# Fitting a nanobody to a DUF3224 protein

How can a binder cover a surface that is both greasy and charged? This site, on a bacterial DUF3224 domain-containing protein, is built mostly of strands and mixes methionines and aromatic rings with acids and bases. Burying the former can pay, while burying the latter without a partner usually costs.

Target: MMTRKSAFKITHWEEQDNEQWAGGKLTRTLATKEFTGELEGTAALEAIMLRLPGDDGVMSYVGVERIQCAIDGREGTFILTHHAEARRDERQATWKILPGSGTGGLTGIHGSGSITPDHDFILTYAFDEQ

Starting nanobody: QVQLQESGGGLVQAGGSLRLSCKASGIIVIINEMTWYRQAPGKERELVALIFGKDYTYTVDSVKGRFTISRDNVQNTVYLEMNNLKPEDTAVYYCNALDLPPFTGYWGQGTQVTVSS

Folding the sequences together gives this model.
């Protein structure tokens, strides 16, 4: 597995339709990103955000992010799926490269992603043997 | 890195009002939840109010109706409007920001609120 680091910035963040009821708040969120560094490119994320009520209410989101990039001399796209939950001091997040989603020079890509506390994007990836 | 700066604290007579501000600055981030906490001398830090996203709010019962949390449209500054202040509201008030993703939490250094009788 190879590990690559990139800086990024959010270029657009929009809360769309939301629903608020006694059980919390759900929102649809659209975001776009620009990456610079070892991965260079752009991304579009569509997510559904949840906040349960109260001081220790769960926050959670699921999302699908299309990344278009150049990395290690290869160009193409892939899908990164997001799932995260936060409760008080507990945080769990999983960002996975969706197997089969790679295009062009990224065909066969698999692995995972993360964001550091300094907001750097870390991609850990390999290619299928076929 | 995210940096948080609280302001607006001070000395006020009981029944008075203050407005606290918490400004987030630093690296370009999206802060999804902002929370005000307070800590009175000899007590543990307690939650006061939070705002999630642009308009979902929660306020604890002890200050409900007196304190209001709000956020400006650019989501870089969060306010705590404190009305009808009581001596038991005397505390250091801290803001906490929870960024998404990866849900990294940040704390400000605090601002003193003192309510005299």
């Amino acid at each position: 597995m190879m590990t690559r680091k990139s800086a990024f910035k959010i270029t657009h963040w929009e809360e769309q339709d939301n629903e608020q009821w006694a059980g919390g708040k759900l929102t649809r969120t659209l975001a776009t990103k620009e990456f610079t560094g070892e991965l260079e490119g752009t991304a579009a994320l569509e997510a559904i955000m949840l906040r349960l009520p109260g001081d220790d209410g769960v926050m959670s989101y699921v999302g699908v992010e299309r990344i278009q990039c150049a990395i290690d001399g290869r160009e193409g796209t892939f899908i990164l799926t997001h799932h995260a939950e936060a409760r008080r001091d507990e945080r769990q997040a999983t960002w996975k490269i969706l197997p089969g989603s790679g295009t062009g020079g990224l065909t066969g890509i698999h692995g995972s992603g993360s964001i550091t506390p300094d907001h750097d994007f870390i991609l850990t990836y390999a290619f299928d043997e076929q | 890195q995210v940096q948080l700066q609280e302001s607006g604290g001070g000395l006020v007579q009981a029944g008075g009002s203050l407005r606290l501000s918490c400004k987030a600055s630093g690296i370009i981030v999206i802060i999804n939840e902002m929370t005000w906490y307070r800590q009175a001398p000899g007590k543990e830090r307690e939650l006061v109010a939070l705002i999630f996203g642009k308009d979902y709010t929660y306020t604890v019962d002890s200050v409900k109706g007196r304190f209001t949390i709000s956020r400006d449209n650019v989501q870089n500054t969060v306010y705590l409007e404190m009305n009808n202040l009581k001596p038991e509201d005397t505390a250091v008030y801290y803001c906490n920001a929870l960024d998404l993703p990866p849900f990294t939490g940040y704390w400000g250094q605090g601002t003193q609120v003192t309510v005299s009788s």

All structures and outcomes here come from computation, not experiment. Numbering is sequential along each chain, and residues belong to the binder unless marked as the target's. Each trial modifies the incumbent, the best design so far.

## L50->W + F52->D + D99->L

Is the nanobody predicted to bind worse after these substitutions?

Result: Yes, worse. In CDR2, L50 and F52 lie against target R51, with F52 also covering target L50 and M59; in CDR3, D99 hydrogen-bonds to target H119. The variant cannot be placed reliably, so its contacts offer no explanation. The starting design stays.

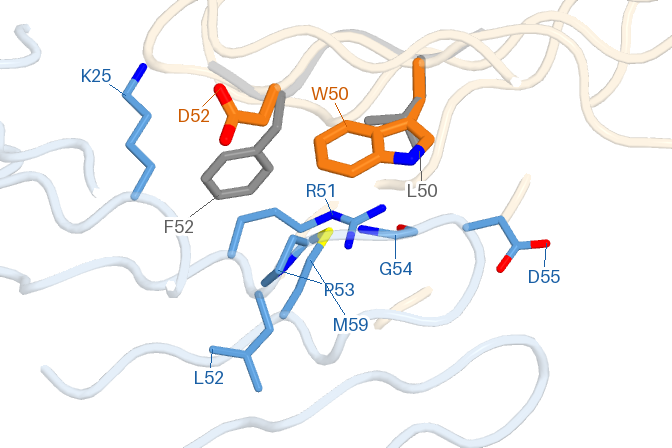
F52->D and L50->W overlaid on the earlier pose near target R51 and M59, with old side chains gray, new ones orange and target residues blue. Here and below, any dashes link polar atoms that lie close in one sampled model; some don't hold up in repeat predictions, and the text doesn't count them.

## G53->L + Y56->P + Y58->E

Do these CDR2 substitutions make a better or a worse predicted binder?

Result: A far worse one, with no dependable pose. Proline removes a ring resting against target Q20, K25 and R51, glutamate could put like charge beside target D55, and leucine might crowd target E15. Any could contribute.

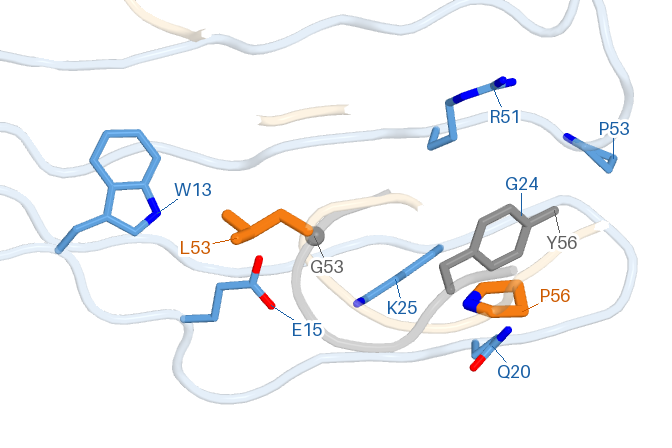
Y56->P and G53->L overlaid on the earlier pose near target E15, Q20, K25 and R51.

## L50->F + P102->G

Does this variant hold the target as well as before in the model?

Result: Yes, and better; it becomes the incumbent. F50 keeps the contact with target R51, and an aromatic face may suit arginine's flat cation. In CDR3, G102 gives up proline's contacts with target W95 and I115, perhaps letting the loop relax. Neither substitution can claim the gain alone.

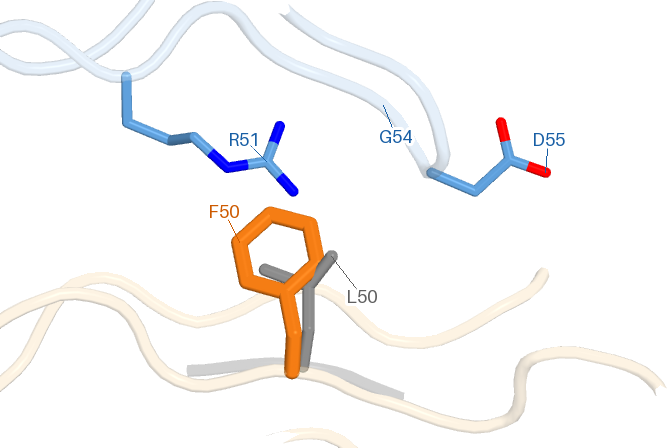
L50->F beside target R51, G54 and D55.

## G53->N + D99->L

Is this variant predicted to bind more strongly?

Result: No, it appears comparable. N53 meets target E15, which glycine only grazed, and L99 trades the hydrogen bond to target H119 for packing. That bond thus seems replaceable, but the incumbent stays.

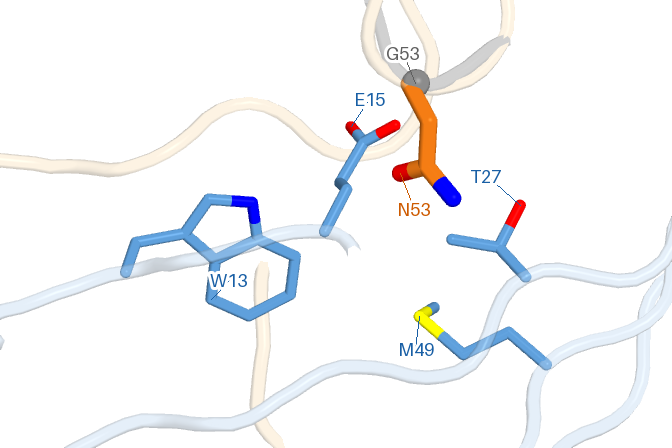
G53->N near target W13 and E15.

## I27->G + Y58->F + F103->M

With these substitutions, should we expect a stronger or a weaker binder?

Result: Neither, so they are not kept. G27 in CDR1 loses target K9, while F58 still meets target G54 and D55 without a hydroxyl. M103 in CDR3 gives up a backbone hydrogen bond to target R91 but lies against it and target A84, A86 and A93, perhaps compensating.

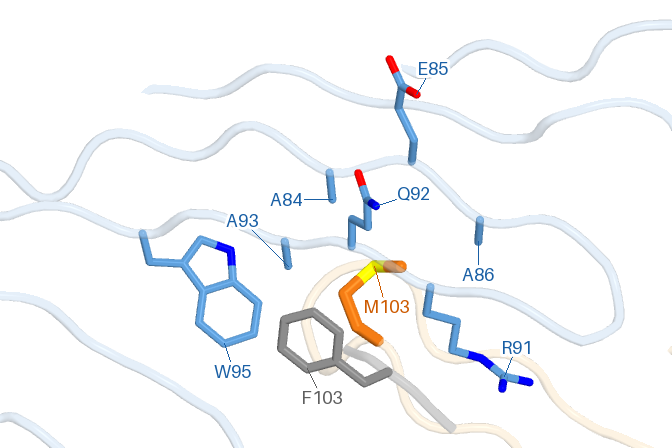
F103->M near target A84, A86, R91 and A93, with the old binder overlaid on the new pose.

## I31->G

Does this CDR1 substitution reduce the modelled hold?

Result: No, the hold becomes firmer, and G31 is carried forward. I31 has no lasting target contact, and glycine only brushes target W13. The benefit is probably indirect, from a loop that resettles: I28 reaches target I10, and V2 and I27 reach target H119.

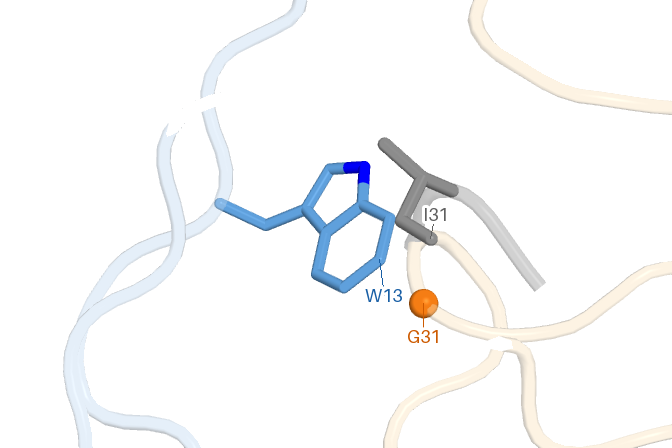
I31->G beside target W13, with the old binder overlaid on the new pose.

## N32->Y

Is predicted binding worse than the incumbent's after this CDR1 substitution?

Result: Yes, far worse. Unlike the unengaged asparagine, Y32 hydrogen-bonds to target H119. But D99 loses its own bond to that histidine, and L100 leaves target W13. The two polar groups may be competing for one partner.

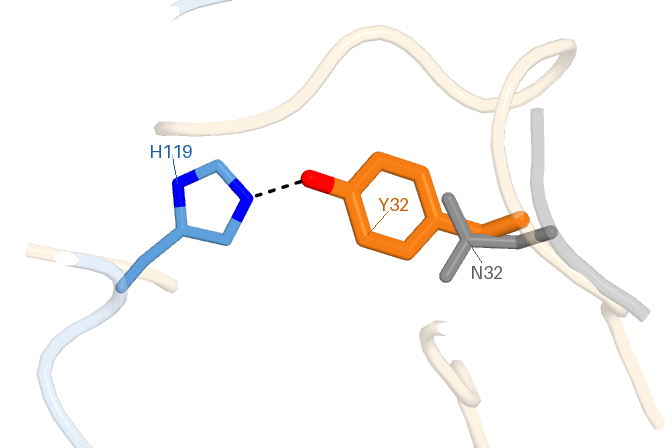
N32->Y beside target H119.

## F50->L + K54->R + Y58->M

Do these CDR2 substitutions make predicted binding better or worse?

Result: Far worse. R54 adds a hydrogen bond to the backbone of target E15, but L50 scarcely reaches target R51 and M58 loses target D55. The lost aromatic coverage plausibly outweighs the new bond.

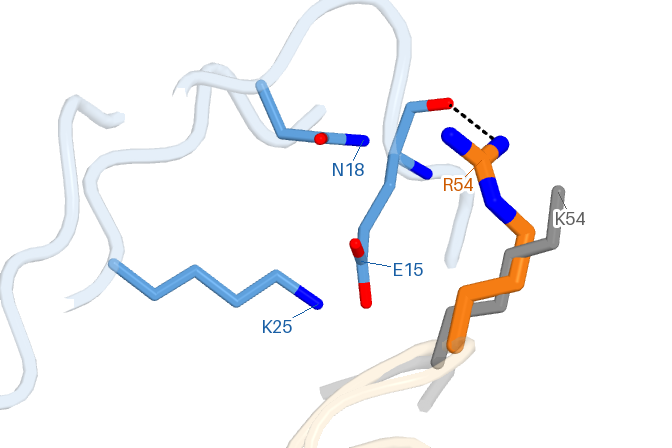
K54->R near target E15, N18 and K25.

## N32->Y + D99->T + T104->V

Does the modelled hold remain as good as before?

Result: Yes, and it improves, giving a new incumbent. Y32 bonds to target H119 and meets target I10, while T99 only skims the histidine. In CDR3, V104 settles against target I115, a nonpolar match that threonine hardly made. Since Y32 alone fared badly, its companions matter, perhaps by removing the competing aspartate.

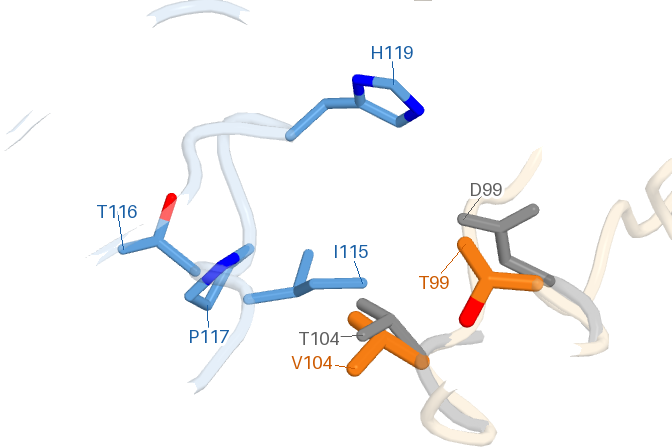
T104->V and D99->T near target I115, T116, P117 and H119.

## F50->L + L100->F + Y106->P

Is stronger binding predicted for this variant?

Result: No, it appears much weaker. L50 again withdraws from target R51. In CDR3, F100 swaps target W13 and M49 for the patch around target Y61, and P106 loses tyrosine's hydrogen bonds to the target backbone at T116 and H119. The pose shifts, bringing D61 near the like-charged target D55.

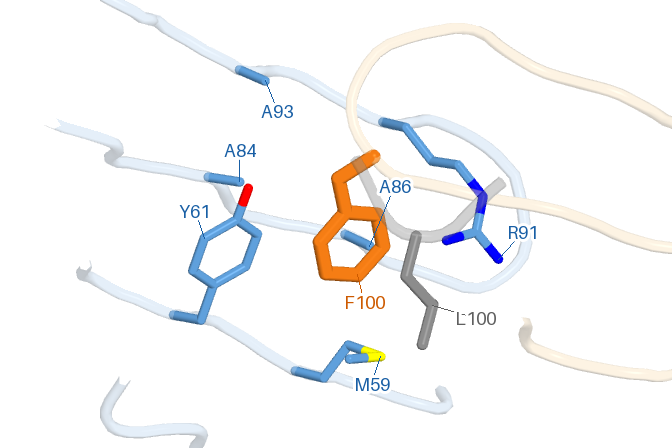
L100->F near target M59, Y61, A84 and A86, with the old binder overlaid on the new pose.

## E33->W

Would you expect this CDR1 substitution to strengthen or weaken binding?

Result: The model has it weakening greatly. E33 forms a salt bridge with target R51, whereas tryptophan meets target M59 instead. An arginine surrounded by rings probably still needs its countercharge.

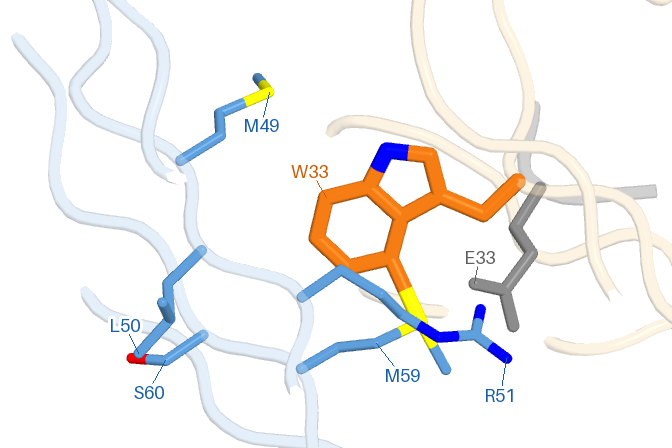
E33->W near target R51 and M59.

## I30->F + F52->W + G53->K

Do these substitutions loosen the predicted hold?

Result: Yes, greatly. F30 in CDR1 keeps target W13, W52 exchanges target K25 for target M49 and M59, and K53 reaches target E15 and hydrogen-bonds to target T29. These contacts do not explain the loss, though crowding is possible.

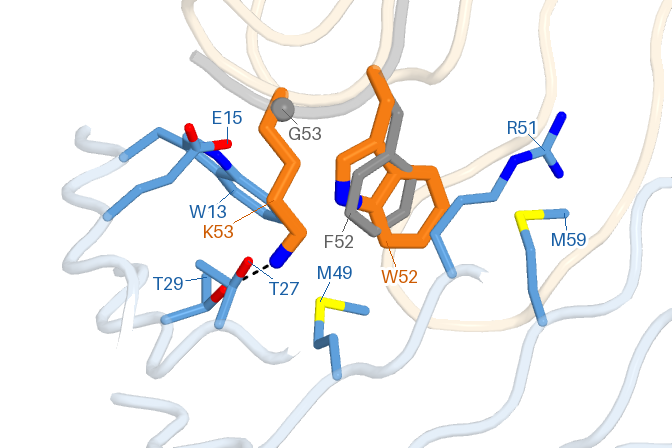
F52->W and G53->K near target E15, T29, M49, R51 and M59.

## K54->L + L98->D

Is this variant a worse binder in the model?

Result: Yes, far worse. L54 retains the backbone bond to target E15 but loses its packing and positive charge there. In CDR3, D98 gains a salt bridge with target R91 but abandons target M59, and G102 loses a backbone bond to target Y61. An ion pair may be poor payment for nonpolar cover.

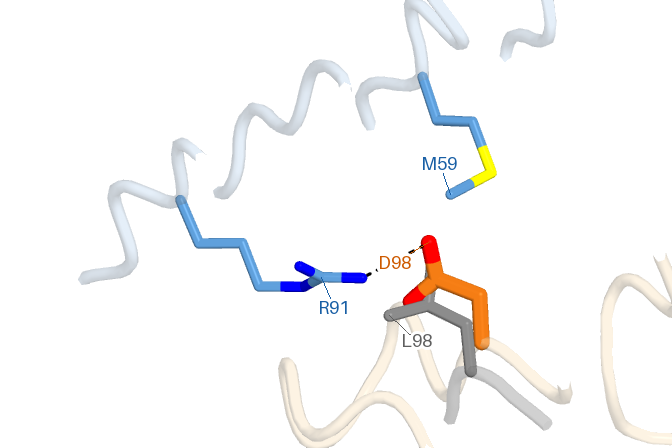
L98->D near target M59 and R91.

## Y32->E + Y56->W

Does this pair yield a better or a worse predicted binder?

Result: A much worse one. E32 loses both target I10 and H119, while W56 keeps most of tyrosine's partners, trading target Q20 for G23. Position 32 looks the likelier cause, though it is not isolated.

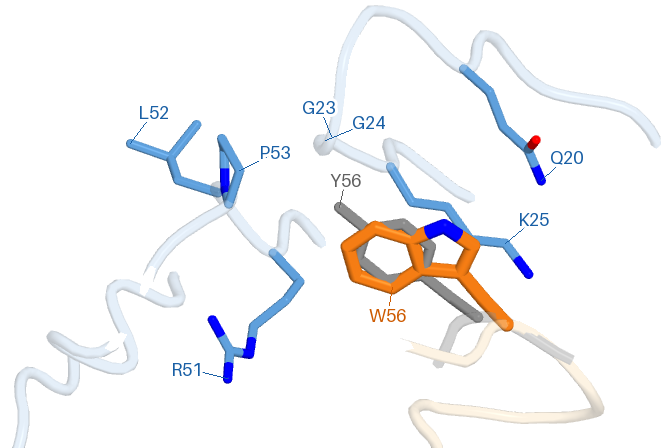
Y56->W near target Q20, G23, K25 and R51.

## F103->Y + V104->S

Is this CDR3 variant expected to hold on as well as before?

Result: No, far less well. F103 fills a patch including target M59, Y61, A84 and A86; Y103 has only a backbone bond to target R91. S104 lets go of target I115. Hydroxyls seem ill suited to these largely nonpolar spots.

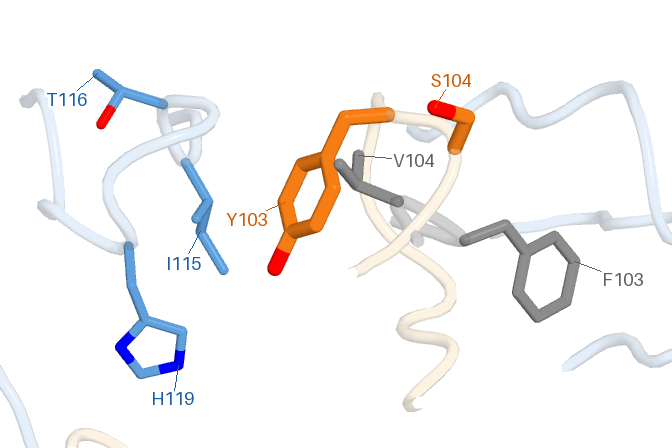
F103->Y and V104->S near target I115, T116 and H119, with the old binder overlaid on the new pose.

## I30->H + G53->K + V104->L

Does the model predict stronger binding here?

Result: No, much weaker, and the pose is uncertain. The substitutions add polarity beside target W13, bulk and charge near target E15, and length against target I115. K53 has now appeared in two poor variants, but never alone.

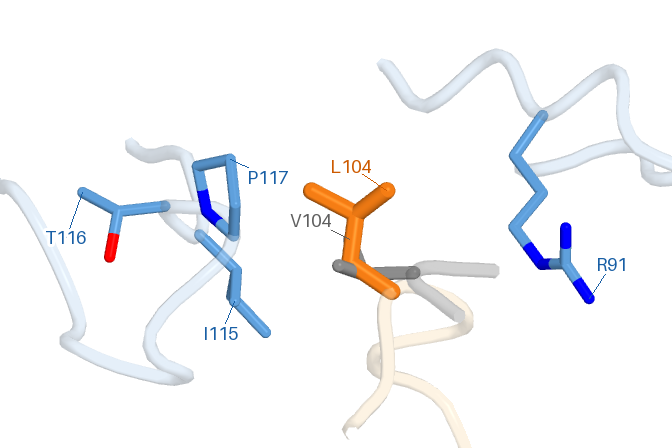
V104->L near target I115, T116 and P117.

## F52->W

On its own, does this make the predicted binder stronger or weaker?

Result: Neither, and the incumbent stays. Tryptophan keeps target K25 and R51 and spreads to target T27, M49, L50 and M59, without evident benefit. This tolerance suggests that the earlier loss alongside F30 and K53 involved those companions.

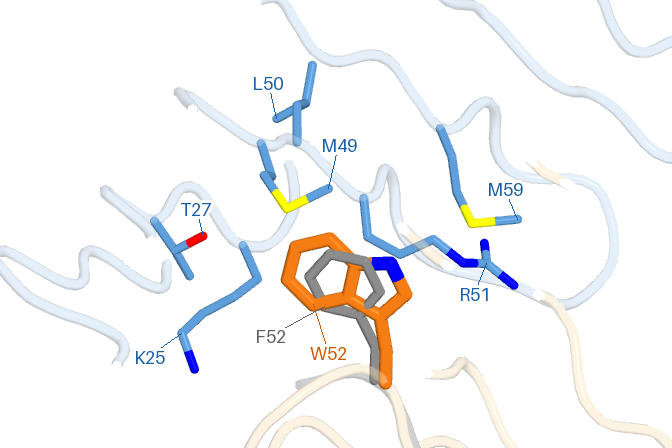
F52->W near target K25, M49, R51 and M59.

## What this target wants

The best design carries I31->G + N32->Y + L50->F + D99->T + P102->G + T104->V. It has a confidently modelled interface and is predicted to bind far better than the starting nanobody.

Final sequence: QVQLQESGGGLVQAGGSLRLSCKASGIIVIGYEMTWYRQAPGKERELVAFIFGKDYTYTVDSVKGRFTISRDNVQNTVYLEMNNLKPEDTAVYYCNALTLPGFVGYWGQGTQVTVSS

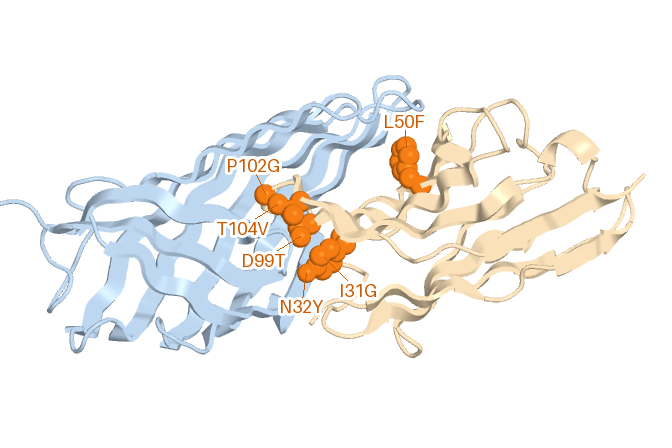
The final complex, with the target pale blue, the binder pale orange and side chains changed from the start as orange spheres.

Around target R51 and K25, the predictions favor acids working with rings: E33 and D55 supply salt bridges, while aromatics at 50, 52 and 56 supply cover, with another at 58 beside target D55. Across the nonpolar strands they favor hydrophobic side chains: I30, L100 and P101 near target W13, L98 and F103 over target M59, and V104 against target I115. Target H119 suits Y106 and Y32, the latter here only in company with T99 and V104. Glycines at 31 and 102 may help the loops settle.

The predictions argue against removing the acid at 33 and, less certainly because the substitutions came in groups, against leucine at 50, lysine at 53, aspartate at 98 and hydroxyls at 103 and 104. An added contact is worth little if it displaces a good one.